# Designing a minibinder against a ThiamineS protein

The target is a ThiamineS protein from Synergistales, or possibly one domain of it.

Target sequence: MYVWVTVRLKGQLCWYDKERRRELTLEATSLTVRTILQKLGIPESELYMATVDGAKTSLDQPLKDGATVELLPAIGGG

Starting binder, 92 residues: SEELEELEEWVDDEAFREFLKRNRKSYRRVFRENGYSEEAVEEFERFMIDAYREIRDELLDKFGEEEARRYFRKYPPRDFRKEARAYIAYLQ

In silico complex, binder last:
Amino acid sequence: MYVWVTVRLKGQLCWYDKERRRELTLEATSLTVRTILQKLGIPESELYMATVDGAKTSLDQPLKDGATVELLPAIGGG
Amino acid sequence: SEELEELEEWVDDEAFREFLKRNRKSYRRVFRENGYSEEAVEEFERFMIDAYREIRDELLDKFGEEEARRYFRKYPPRDFRKEARAYIAYLQ
């Protein structure tokens, strides 16, 4: 059974995607924000906050099928 | 108010644009050292302004003024060399 999520890459996070996609879908047998970052090659230090369906979530919270995840970057975080 | 001199508060797009111009030297050097022209620097700056606005607006819309202010106090715009390197890697 697969979990499908929509991932929205805010700010400069789309630079990690070769096609500069600001929105994409991912599927796996399980997903968390942490595994999404790993799949996309986005360092955790680049992330300020993740939301799921508009609510703040933790990096390790299991995601439900059909969830929309937004990733907000740490801009200028050095 | 101007008495709030800390960039721990967010600022409008024009203020952020002026900040980038004043601090351009460091990340501009990153572009030059990698063989990119002023045009790439300007494109980078446009992306940074858009990113700043997007994050500010998202935080304001979903979490309110205090969360947005807290974000920019935690991540005051200061050094964009890391972002410049990421942008250049993306271009290649």

The target's site includes helical Trp15, strand residues Tyr48, Thr51, Glu70 and Leu72, loop residues Lys10 and Arg22, and the tail from Ile75 onward. All structures and binding outcomes here are computed predictions, not measurements. Swaps are always in the binder, and each candidate is built on and compared with the best design so far.

## Candidate 1

What happens with alanine 51 to proline, glutamate 67 to glutamine and tyrosine 71 to phenylalanine?

The candidate greatly underperforms in silico and cannot be placed reliably. The original residues touch target Gly11, Tyr48 and Pro73 through Ile75. Proline may disrupt the second helix, but no swap is isolated.

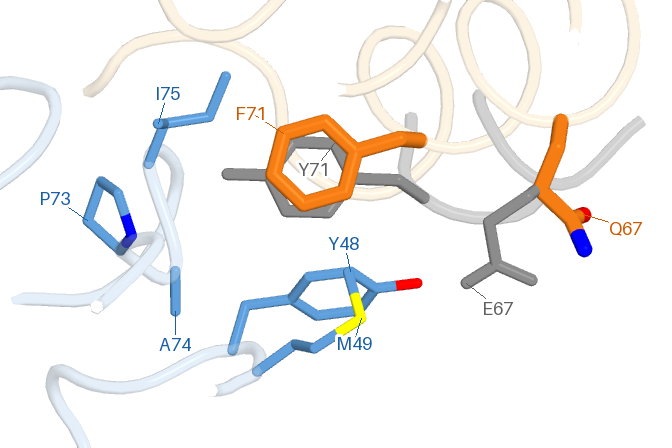
Swaps at 67 and 71 near Tyr48 and Ile75, with old side chains gray, new ones orange and target residues blue. In every panel, a dashed line is a polar contact in that particular model; the discussion ignores those that don't recur across predictions.

## Candidate 2

How does glutamate 54 to methionine fare?

It performs about equally in silico and is not kept. Methionine still lies against target Lys10 but loses the hydrogen bond to Gly11's backbone and the salt bridge to Arg22. Those bonds appear dispensable here.

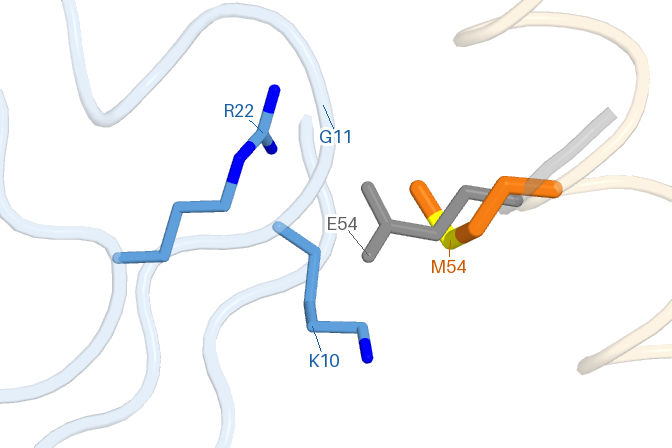
Glutamate 54 to methionine, with target Lys10, Gly11 and Arg22.

## Candidate 3

What about leucine 59 to tyrosine with phenylalanine 63 to tyrosine?

The pair underperforms in silico. Position 59 keeps target Tyr48 and Leu72, while 63 keeps Met49 and Thr51 and adds Lys56. Binder Tyr71 loses its packing against target Ile75, perhaps displaced by the added bulk.

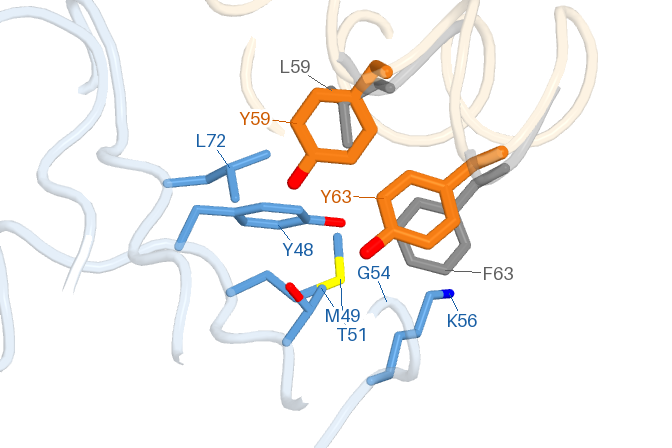
Tyrosines replacing 59 and 63, with target Tyr48, Met49 and Leu72.

## Candidate 4

What does glutamate 58 to tyrosine do?

It outperforms in silico and becomes the best design so far. Glutamate touches target Leu72 but sits near the like-charged Glu70. Tyrosine packs against both and Lys10, and hydrogen-bonds to Thr51 and Glu70. Trading repulsion for these contacts probably outweighs binder Lys62's lost salt bridge to target Glu70.

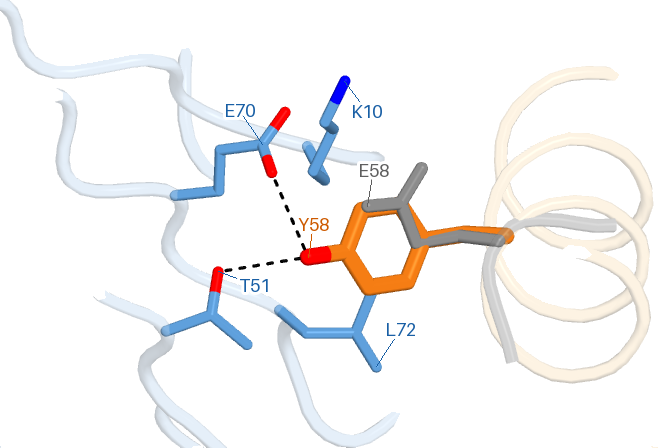
Glutamate 58 to tyrosine, with target Lys10, Thr51, Glu70 and Leu72.

## Candidate 5

How do phenylalanine 47 to isoleucine, glutamate 54 to methionine and glutamate 83 to lysine combine?

They underperform in silico. Ile47 still touches target Trp15, and Lys83 trades a hydrogen bond to Gly76 for bonds to Glu46, Ala74 and Ile75. Met54 was tolerated alone earlier, so suspicion falls on the other swaps.

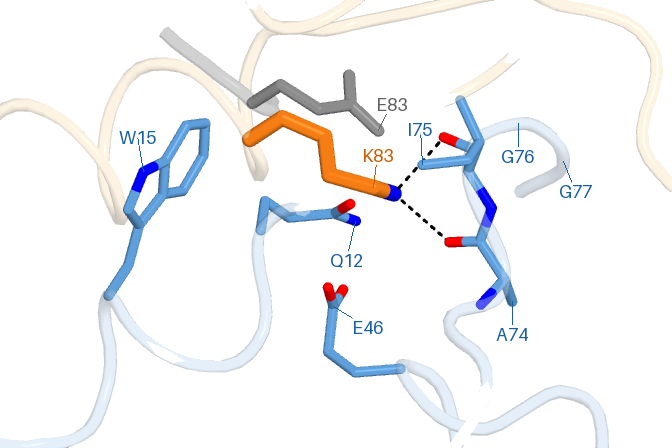
Glutamate 83 to lysine, with target Glu46, Ala74, Ile75 and Gly76.

## Candidate 6

What follows from glutamate 54 to aspartate with alanine 86 to glutamate?

In silico performance holds about level, and neither is kept. The shorter Asp54 loses steady contact with the target. Glu86 rests on target Trp15 but approaches the negative Glu46, so gains and losses may cancel.

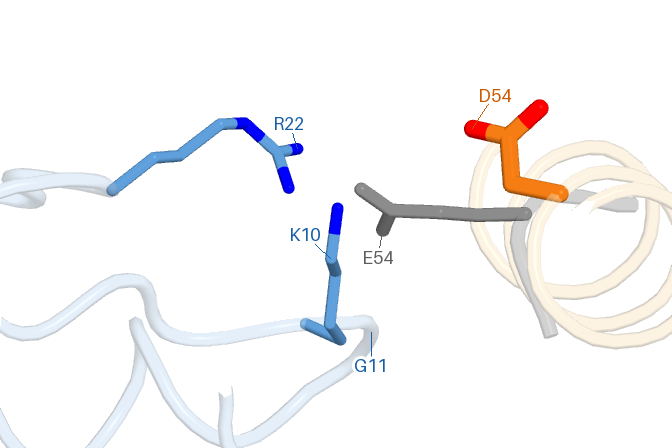
Glutamate 54 to aspartate, with target Lys10, Gly11 and Arg22.

## Candidate 7

How about isoleucine 55 to valine with tyrosine 71 to phenylalanine?

This candidate outperforms in silico, and both swaps carry forward. Val55 retains target Pro73 and Ile75, and binder Tyr58 gains packing on target Thr51. Yet Phe71 loses tyrosine's backbone hydrogen bonds and all steady target contact, so the contacts hardly explain the gain.

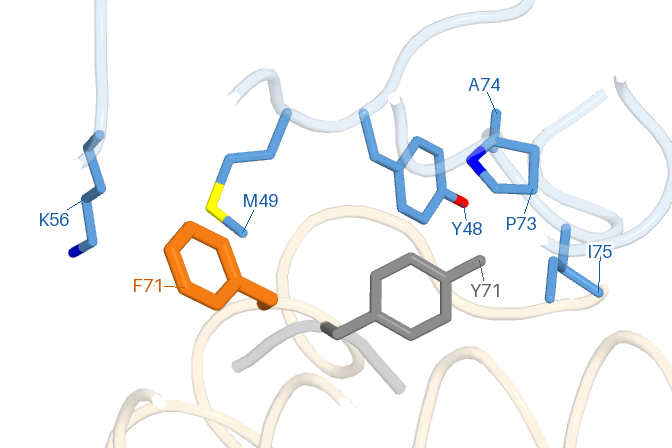
Tyrosine 71 to phenylalanine, with target Tyr48, Pro73 and Ile75.

## Candidate 8

What comes of tyrosine 58 to phenylalanine, tyrosine 75 to phenylalanine and tyrosine 87 to aspartate?

The result underperforms by a wide margin in silico. Phe58 keeps its packing but cannot hydrogen-bond to target Thr51 and Glu70, and Asp87 leaves Trp15. Either loss may outweigh Phe75's added contact with the target's tail.

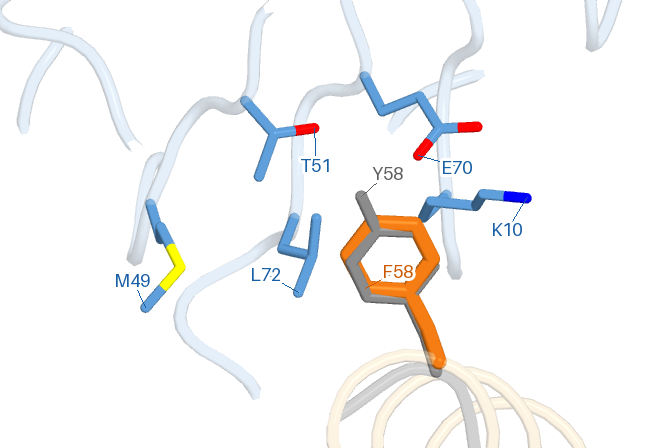
Tyrosine 58 to phenylalanine, with target Thr51, Glu70 and Leu72.

## Candidate 9

How does glutamate 54 to phenylalanine compare?

It underperforms in silico. Like methionine, it keeps only target Lys10, but now binder Tyr58 loses packing on target Lys10 and Thr51. The rigid ring may crowd its neighbor.

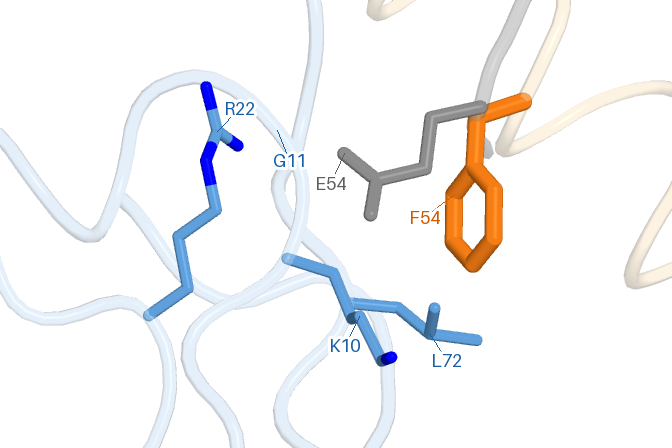
Glutamate 54 to phenylalanine, with target Lys10, Gly11 and Arg22.

## Candidate 10

And glutamate 54 to proline?

This swap underperforms severely in silico. Position 54 loses its target contacts, and binder Val55 leaves target Ile75. Since aspartate also lost contact without an overall penalty, helix distortion is the likelier cause.

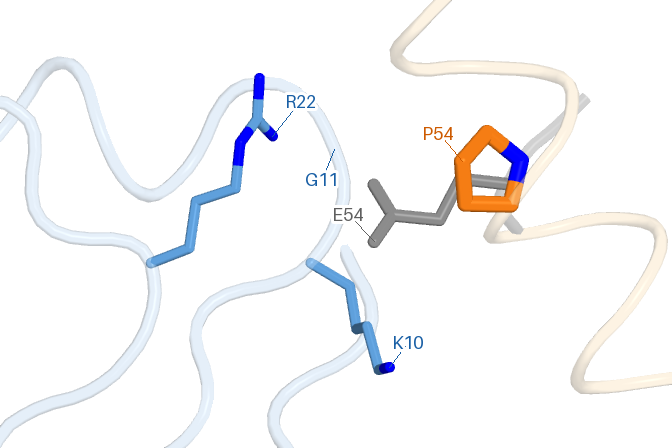
Glutamate 54 to proline, with target Lys10, Gly11 and Arg22.

## Candidate 11

What is the effect of tyrosine 58 to phenylalanine, leucine 59 to phenylalanine and arginine 78 to lysine?

Together they underperform in silico. Phe59 adds target Tyr48, and Lys78 preserves a backbone bond to Gly76. Position 58 again loses its hydrogen bonds, suggesting that the hydroxyl matters, though no candidate isolates it.

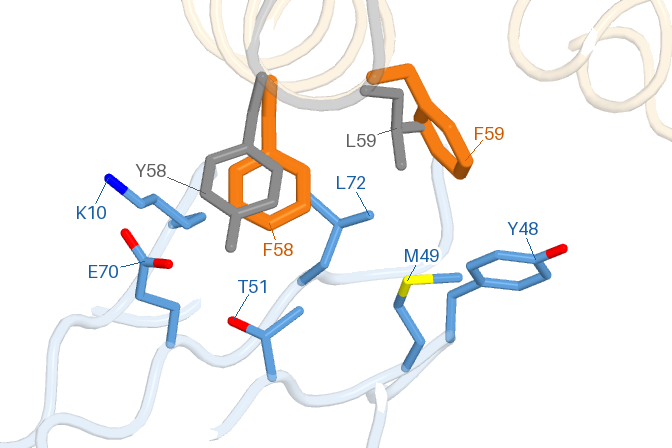
Phenylalanines replacing 58 and 59, with target Tyr48, Thr51, Glu70 and Leu72.

## Candidate 12

How do glutamate 54 to lysine, phenylalanine 71 to tyrosine and tyrosine 87 to serine fare?

They greatly underperform in silico. Tyr71 regains backbone bonds to target Pro73 and Ile75, but Ser87 offers Trp15 only a small side chain. Lys54 makes no steady contact, possibly repelled by target Lys10 and Arg22.

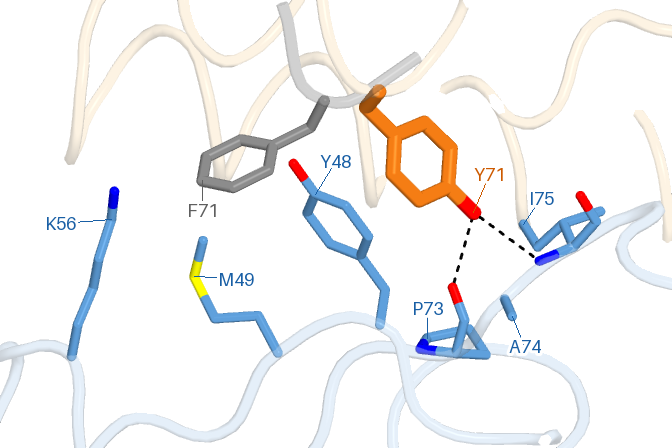
Phenylalanine 71 to tyrosine, with target Tyr48, Pro73 and Ile75.

## Candidate 13

What about phenylalanine 80 to tyrosine, glutamate 83 to glutamine and tyrosine 90 to arginine?

This combination underperforms in silico. Positions 80 and 83 keep target Gly76. Arg90 still touches Trp15 and reaches Tyr16 and Asp17, but gives up packing and a hydrogen bond with Arg20, which may suit tyrosine better than another positive charge.

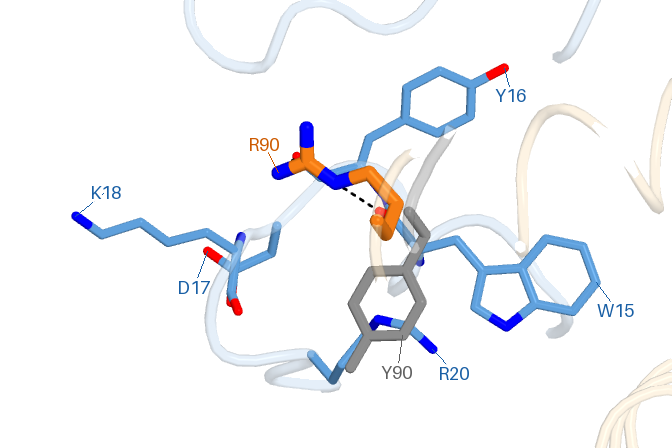
Tyrosine 90 to arginine, with target Trp15, Tyr16, Asp17 and Arg20.

## Candidate 14

What happens with glutamate 43 to alanine, aspartate 50 to glycine and tyrosine 75 to histidine?

The trio outperforms in silico and becomes the best design so far. His75 keeps target Tyr48 and adds Ala74, while binder Phe47 gains target Gln12. Positions 43 and 50 make no steady target contact before or after, and the credit cannot be divided.

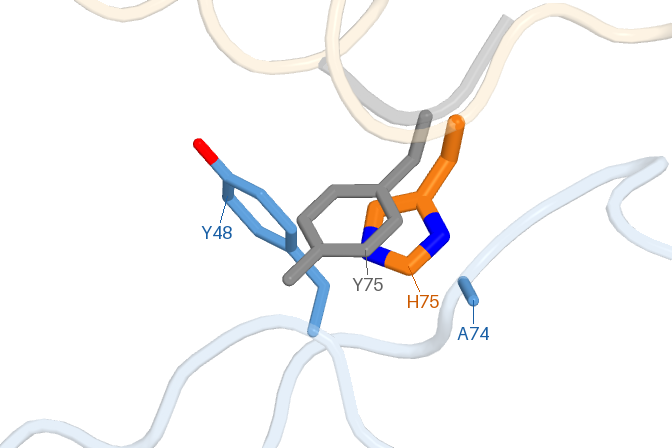
Tyrosine 75 to histidine, with target Tyr48 and Ala74.

## Candidate 15

How does glutamate 54 to glutamine work with phenylalanine 71 to arginine?

The pair underperforms heavily in silico, yielding no trustworthy placement. Glutamine removes the charge facing target Arg22. Phe71 by now packs against target Tyr48 and Ile75, a hydrophobic patch that may suit arginine poorly.

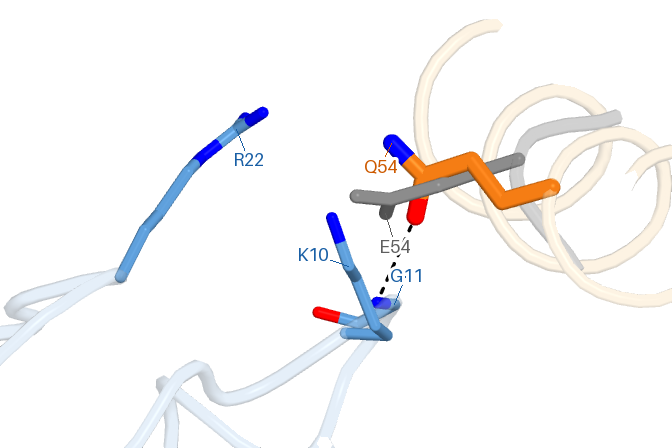
Glutamate 54 to glutamine, with target Lys10, Gly11 and Arg22.

## Candidate 16

What does phenylalanine 16 to serine change?

Performance is essentially unchanged in silico, and the swap is not kept. Position 16 loses target Ile75, but binder Tyr52 gains packing and a backbone hydrogen bond there, perhaps compensating.

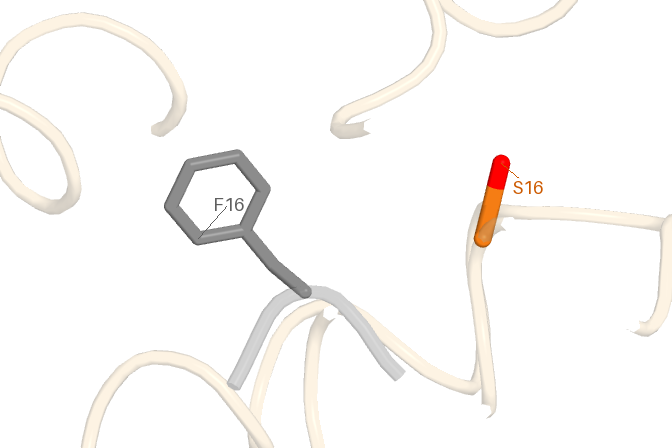
Phenylalanine 16 to serine, with the old binder laid onto the new pose and no target residue near enough to draw.

## Candidate 17

What results from valine 55 to methionine, aspartate 79 to threonine and tyrosine 87 to aspartate?

The candidate greatly underperforms in silico, and the binder shifts position. Met55 trades target Ile75 for Tyr48 and Leu72, while Thr79 loses backbone bonds to Gly76 and Gly78. Binder positions 44, 48 and 87 all leave target Trp15, suggesting a disrupted anchor.

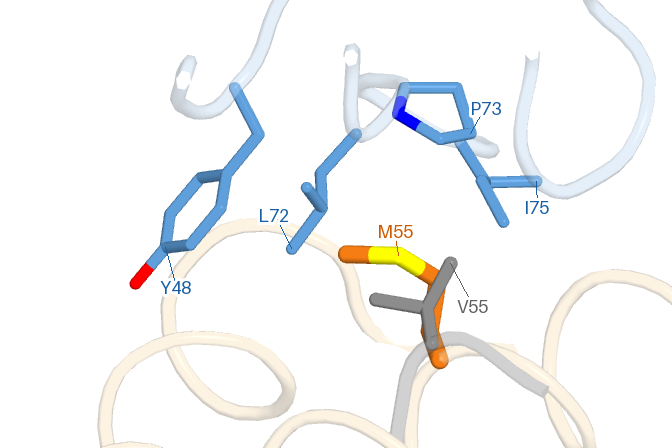
Valine 55 to methionine, with target Tyr48, Leu72, Pro73 and Ile75.

## Candidate 18

How about glutamate 54 to glycine with proline 77 to leucine?

These swaps underperform in silico. Leu77 settles against target Ile75, which proline only grazes, but Gly54 loses all steady target contact. Added flexibility in the helix or loop may be responsible.

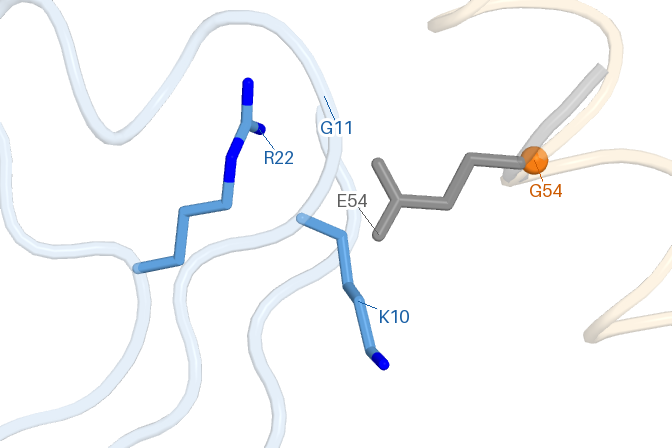
Glutamate 54 to glycine, with target Lys10, Gly11 and Arg22.

## Candidate 19

What do glutamate 67 to phenylalanine and alanine 86 to glutamine do?

They underperform sharply in silico. Gln86 keeps target Trp15. Phe67 merely brushes Tyr48, giving up a hydrogen bond to it, packing on Met49 and a salt bridge to Lys56, which probably explains much of the decline.

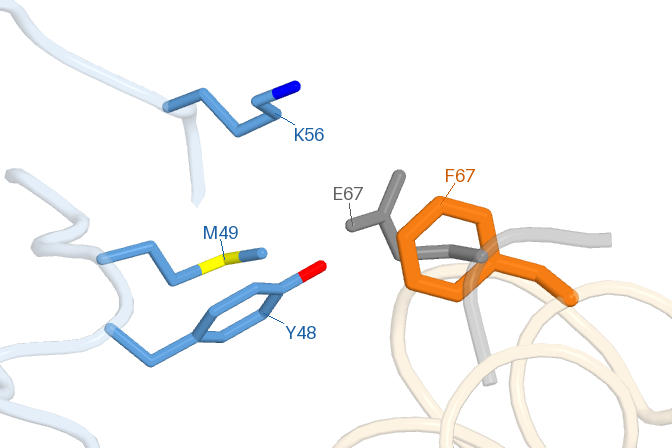
Glutamate 67 to phenylalanine, with target Tyr48, Met49 and Lys56.

## The final design

The overall best is candidate 14, which includes the swaps from candidates 4 and 7. It far outperforms the start in silico, with a confidently predicted interface.

Final sequence: SEELEELEEWVDDEAFREFLKRNRKSYRRVFRENGYSEEAVEAFERFMIGAYREVRDYLLDKFGEEEARRFFRKHPPRDFRKEARAYIAYLQ

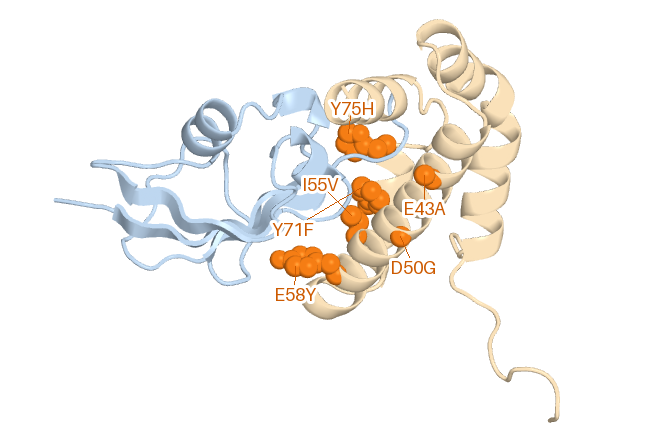
The final complex, with the target pale blue, the binder pale orange and changed side chains as orange spheres.

## What this target wants

The predictions favor tyrosine at binder position 58, packing on target Leu72 and hydrogen-bonding to Thr51 and Glu70. It is the only gain traced to a single swap.

They also favor hydrophobic cover for target Trp15 from binder Phe44, Phe47, Met48, Tyr87 and Tyr90. Binder Val55, Leu59, Phe63, Phe71 and His75 cover the target's strands and the start of its tail, while the binder's backbone at 78 and 79 bonds to the tail's glycines. Binder Glu54 and Glu67 complement target Arg22 and Lys56, although 54 tolerates methionine.

The predictions disfavor proline or phenylalanine at 54, and glutamate at 58. Less certainly, because these swaps came in groups, they argue against proline at 51, extra bulk at 55 or 59, small polar residues at 87, and losing the hydroxyl at 58 or the negative charge at 67.